The starting design was a nanobody (VHH) modeled against a DUF3088 domain-containing protein from Pseudomonadota. The structures and binding effects described here, however plausible, were computed and not measured. Residues are numbered sequentially along each chain, not by an antibody scheme.

Target: MKNTLYLLKMGFSDLNYPGSLFLCPDCTLLEGVLATNPELRESTDVVYVDFDKPRKLLVDLIGEENQSLPVLVFADGQNFINDVDGILAEFAMTNGCPAKHP

Starting design: QVQLQESGGGLVQAGGSLRLSCAASGSIVSINPMTWYRQAPGKQREWVATMDLDGGAAYASSVEGRFTLSRDNAKNTVYLQMNSLKPEDTAVYYCNLHEDDVRYWGQGTQVTVSS

The binder's framework lay along a short target strand. Binder R45 and W47 made backbone hydrogen bonds to target F80, K43 formed a salt bridge with target E65, and W105 rested on target N79. The CDRs faced the adjoining target helix, with binder A58 against D85, T50 against A89, P33 against M93, H98 against M93 and T94, and R103 in a salt bridge with E90. Each variant was built on and compared with the best design up to that point, termed the baseline.

## Variant 1: L53E+H98T

When L53E+H98T was modeled, the complex was destabilized. Binder L53, in CDR2, had made no lasting contact, whereas H98, in CDR3, had rested on target M93 and T94. The variant could not be placed reliably. Threonine may have been too short to replace the ring, but the new charge at 53 could also have contributed.

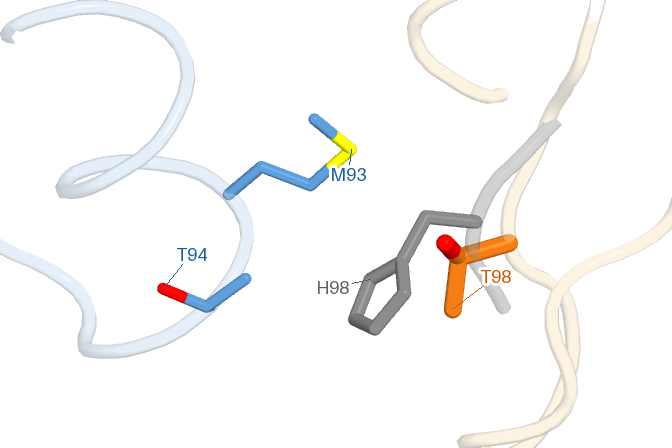
H98T near target M93 and T94, overlaid on the baseline pose, with the old side chain gray, the new one orange and target residues blue. In every panel, a dashed line is a polar contact in that particular model; only those that persist from model to model count as bonds in the text.

## Variant 2: T35L+R103M

T35L+R103M likely made a poorer binder than the baseline. T35, in CDR1, had only grazed target M93, while R103, in CDR3, had paired with target E90. Methionine is long but uncharged and cannot form that salt bridge. No dependable binding pose emerged, and the two changes could not be separated.

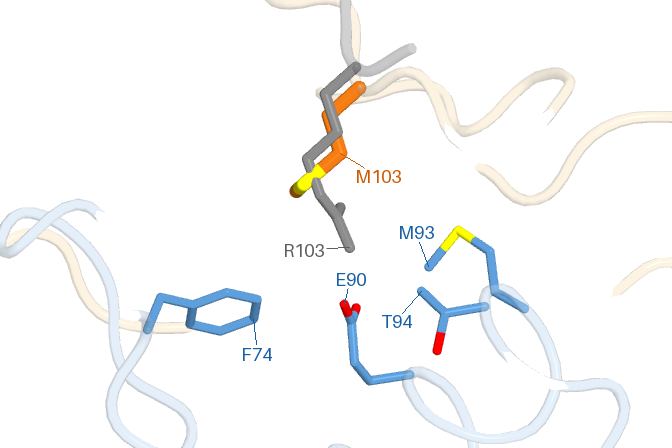
R103M overlaid on the baseline pose, near target F74, E90, M93 and T94.

## Variant 3: T50R

With T50R in place, predicted binding fell. The small CDR2 threonine had sat against target A89, and with arginine the binder's position became uncertain. An alanine methyl group offers nothing to balance a positive charge, which may explain the loss.

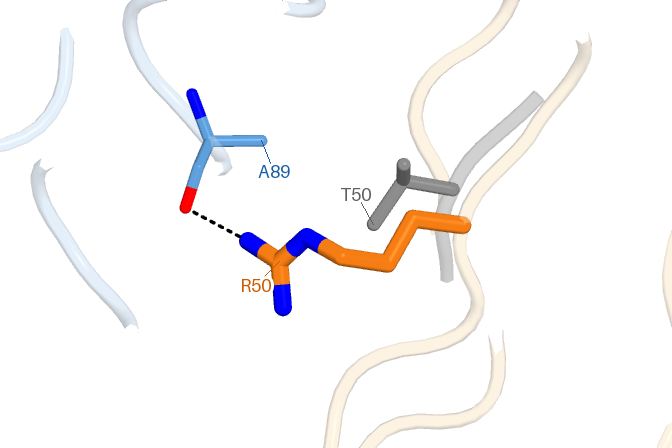
T50R beside target A89.

## Variant 4: T50W

When T50W was modeled, the complex was essentially unaffected, and the baseline was kept. Tryptophan lay against target A89 as threonine had. The position evidently had room for a large neutral ring, suggesting that arginine's difficulty was not size alone.

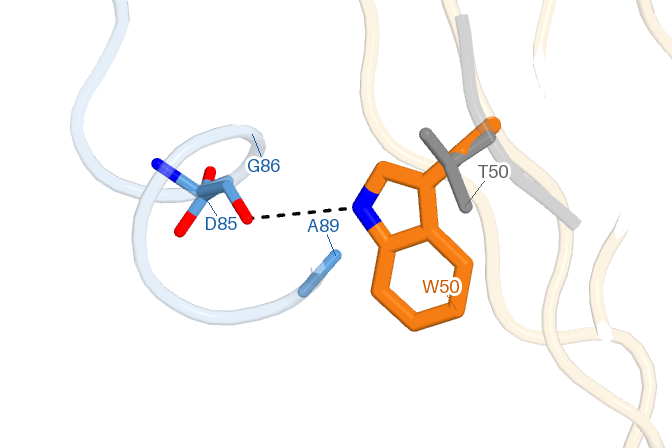
T50W with target D85, G86 and A89.

## Variant 5: R103H

R103H gave what was likely a weaker binder than the baseline. The arginine had reached target E90, whereas the histidine variant had no well-defined pose. Histidine is shorter and mostly uncharged at neutral pH, so this single change pointed to the importance of the salt bridge.

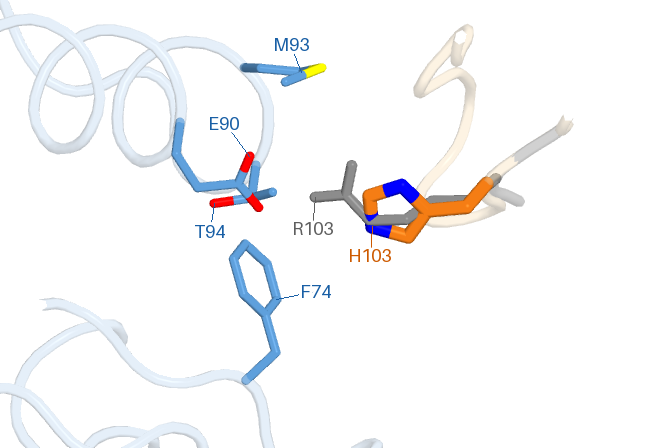
R103H superimposed on the baseline pose, with target F74, E90, M93 and T94.

## Variant 6: A58S+R103D

With A58S+R103D in place, computed binding declined. Binder A58, in CDR2, had touched target D85, and serine added a hydroxyl there. Aspartate at 103 replaced the partner of target E90 with a like charge. No reliable pose was found; repulsion was a plausible cause, although the serine's effect remained unknown.

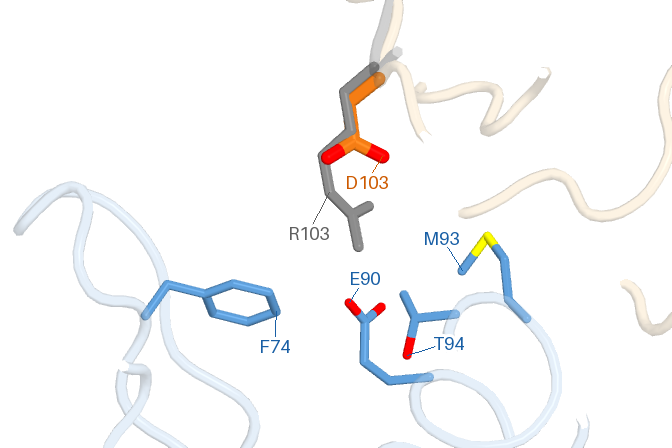
R103D overlaid on the baseline pose, near target F74, E90, M93 and T94.

## Variant 7: L53F+R103H

Modeling L53F+R103H destabilized the complex. Phenylalanine replaced a binder leucine that had no stable contact, and histidine again removed the charged partner of target E90. The binding mode was unresolved, as with R103H alone, so the added ring provided no evident rescue.

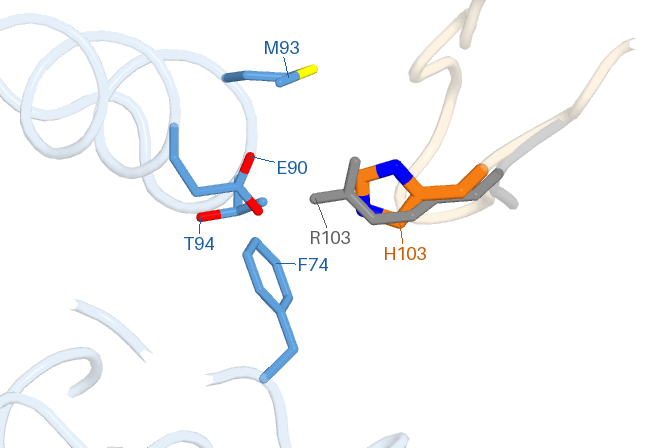
R103H from this pair, placed on the baseline pose with target F74, E90, M93 and T94.

## Variant 8: D54R+R103T

D54R+R103T was likely a poorer binder than the baseline. D54, in CDR2, had not consistently touched the target, and threonine at 103 lacked the length and charge to pair with target E90. The variant had no trustworthy pose. An arginine elsewhere on the binder apparently did not substitute for the one lost.

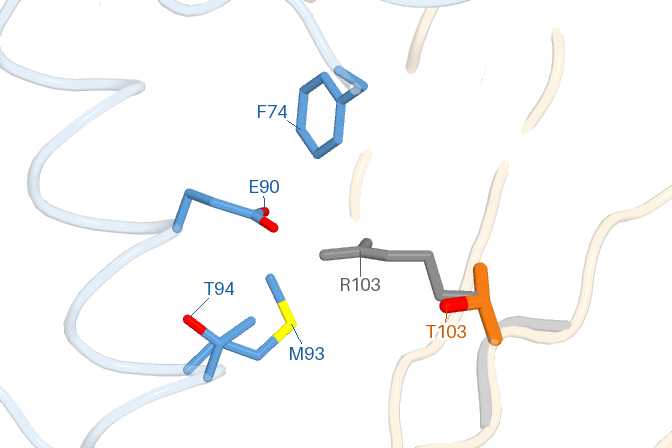
R103T superimposed on the baseline pose, near target F74, E90, M93 and T94.

## Variant 9: P33F

With P33F in place, predicted binding rose sharply, and this variant became the baseline. The CDR1 proline had contacted only target M93, while phenylalanine covered both A92 and M93. The broad ring probably buried more of this nonpolar stretch of helix. The framework also gained hydrogen bonds, from binder Q44 to the backbone of target G77 and from binder R45 to target N79, consistent with a better-seated binder overall.

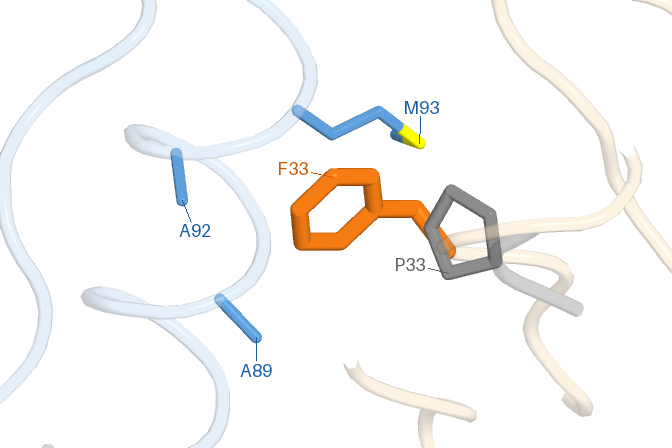
P33F with target A89, A92 and M93.

## Variant 10: F33D+A58I

When F33D+A58I was modeled, the complex was strongly destabilized. Aspartate lost the ring's contact with target A92 and only brushed M93, while isoleucine kept the contact that alanine had made with target D85. The hydrogen bond from binder R45 to target N79 disappeared. A short, charged side chain on a nonpolar patch was the likelier cause, though neither change was tested alone.

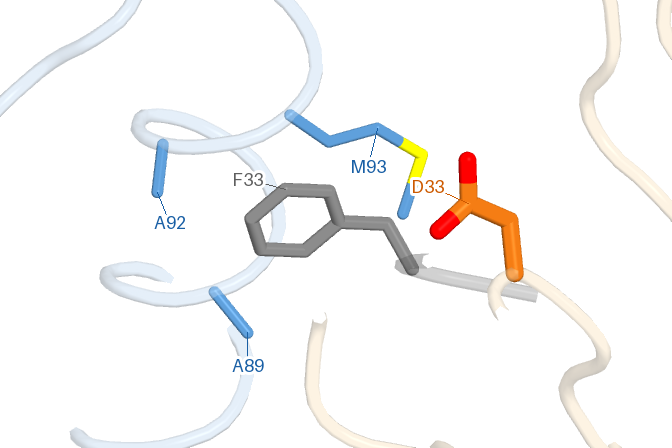
F33D with target A89, A92 and M93.

## Variant 11: R103V

R103V likely made a much poorer binder than the baseline. Here the arginine had lain against target F74 as well as pairing with E90. Valine, short and uncharged, left the binder without a credible pose. The ring at binder position 33 thus did not appear to make R103 dispensable.

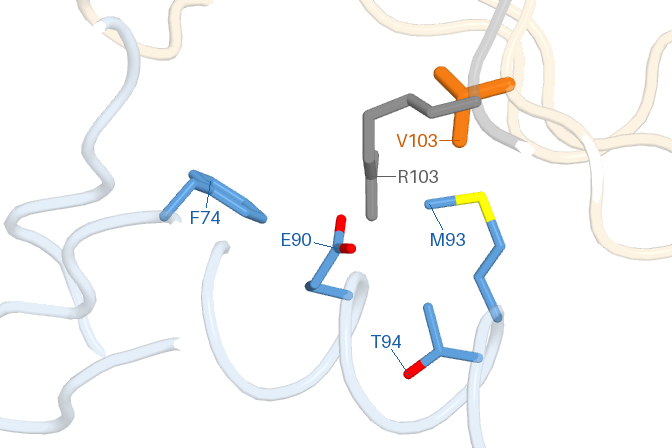
R103V with target F74, E90, M93 and T94.

## Variant 12: F33E+R103K

With F33E+R103K in place, computed binding dropped steeply. Glutamate put a charge where the ring had covered target A92 and M93. Lysine retained the positive charge at 103, but not the flat guanidinium group of the arginine that had engaged target F74 and E90. The pose was indeterminate, and because F33 was removed too, whether lysine alone would serve remained open.

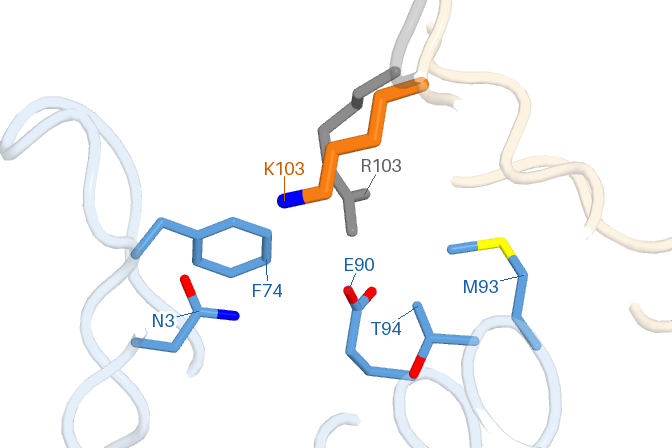
R103K overlaid on the baseline pose, with target N3, F74, E90, M93 and T94.

## Variant 13: L53P+H98Y

When L53P+H98Y was modeled, the complex was stabilized, and both changes entered the baseline. Binder position 53 made no persistent contact before or after, and tyrosine rested on target M93 and T94 as histidine had. The contacts therefore did not explain the gain. A larger ring may have fitted more closely, or proline may have stiffened CDR2.

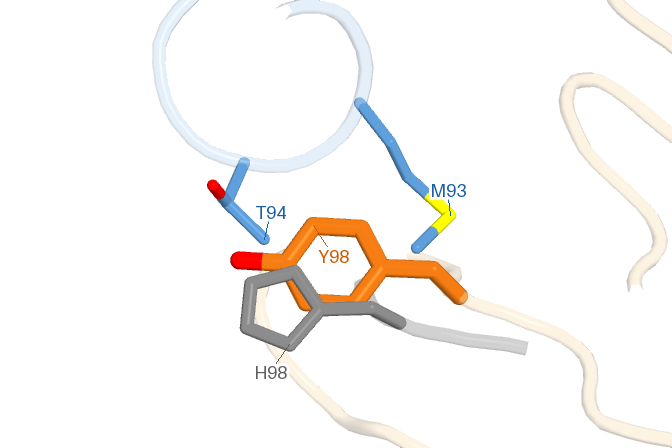
H98Y against target M93 and T94.

## Variant 14: A58R+Y98S

A58R+Y98S was likely a far weaker binder than the baseline. Alanine had touched target D85, but arginine lay against target A89 instead of pairing with that aspartate. Serine kept tyrosine's contact with target M93 and lost T94. The hydrogen bond between binder R45 and target N79 was also lost.

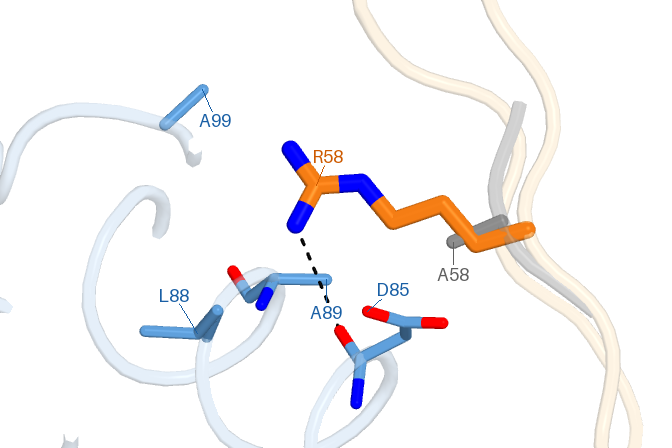
A58R with target D85, L88, A89 and A99.

## Variant 15: Y98S

With Y98S alone in place, predicted binding fell. Serine again reached target M93 but not T94, suggesting that this position needed enough bulk to span both. The decline was smaller than with A58R+Y98S, implying that arginine at 58 had added a penalty in that pair.

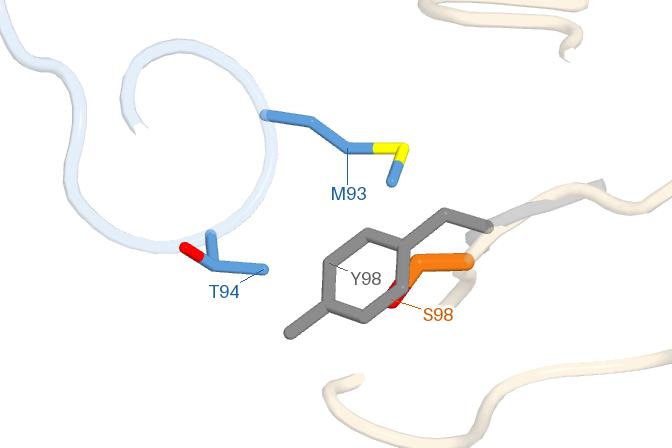
Y98S near target M93 and T94.

## Variant 16: F33M+T50I

Modeling F33M+T50I destabilized the complex. Methionine touched target M93 but, unlike phenylalanine, missed A92. Isoleucine preserved threonine's contact with target A89, while binder A58 came away from target D85. Nonpolar character alone may not have sufficed at 33, although isoleucine could have shared responsibility.

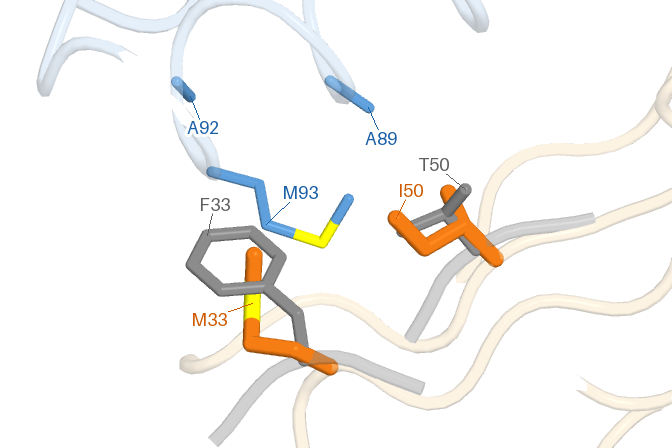
F33M+T50I with target A89, A92 and M93.

## Variant 17: D52M+Y98M

D52M+Y98M likely made a better binder than the baseline, and both changes were kept. The CDR2 aspartate had made no stable contact, whereas methionine at 52 settled against target A89. Methionine at 98 spanned target M93 and T94 as tyrosine had, so those contacts did not require a ring. The added nonpolar contact and removal of a charge near the acidic helix were plausible contributors, but neither change was isolated.

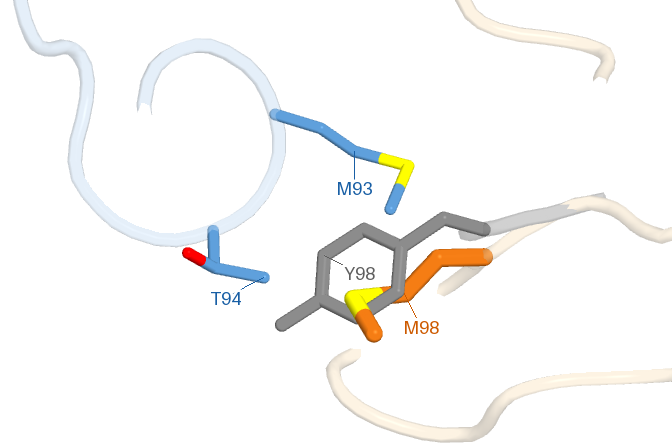
Y98M against target M93 and T94.

## The final design and the target's preferences

Variant 17 was the best overall, with much stronger predicted binding than the starting design and a confidently modeled interface. It carried P33F+D52M+L53P+H98M.

Final design: QVQLQESGGGLVQAGGSLRLSCAASGSIVSINFMTWYRQAPGKQREWVATMMPDGGAAYASSVEGRFTLSRDNAKNTVYLQMNSLKPEDTAVYYCNLMEDDVRYWGQGTQVTVSS

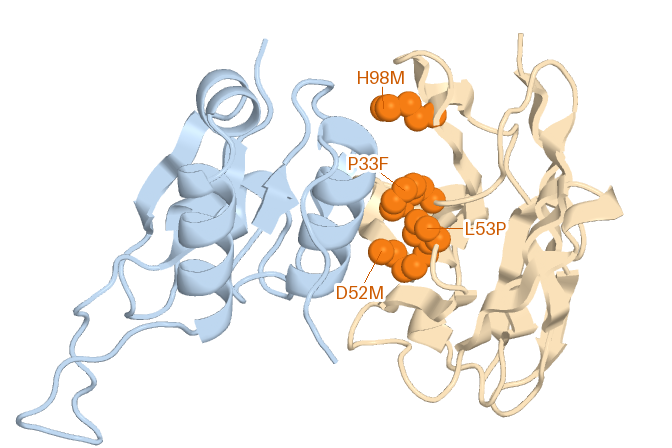
The final complex, with the target pale blue, the binder pale orange and side chains that differ from the start as orange spheres.

The predictions favored a binder that paired its framework with the target strand and covered the adjoining helix with nonpolar side chains. Binder K43 through W47, together with Y37, S61 and W105, supplied the framework contacts, although none was varied. On the helix, the clearest preferences were for phenylalanine at binder 33, covering target A92 and M93, and arginine at 103, paired with target E90. Position 98 favored a side chain large enough to span target M93 and T94, such as tyrosine or methionine. Target A89 accommodated neutral partners, with threonine or tryptophan at binder 50 and methionine at 52, while alanine remained the best-supported choice at binder 58.

The predictions disfavored replacing binder R103, shrinking 98 to serine, and placing arginine at 50 or 58. Acidic residues at 33 also appeared unsuitable, though they were tested only alongside other changes.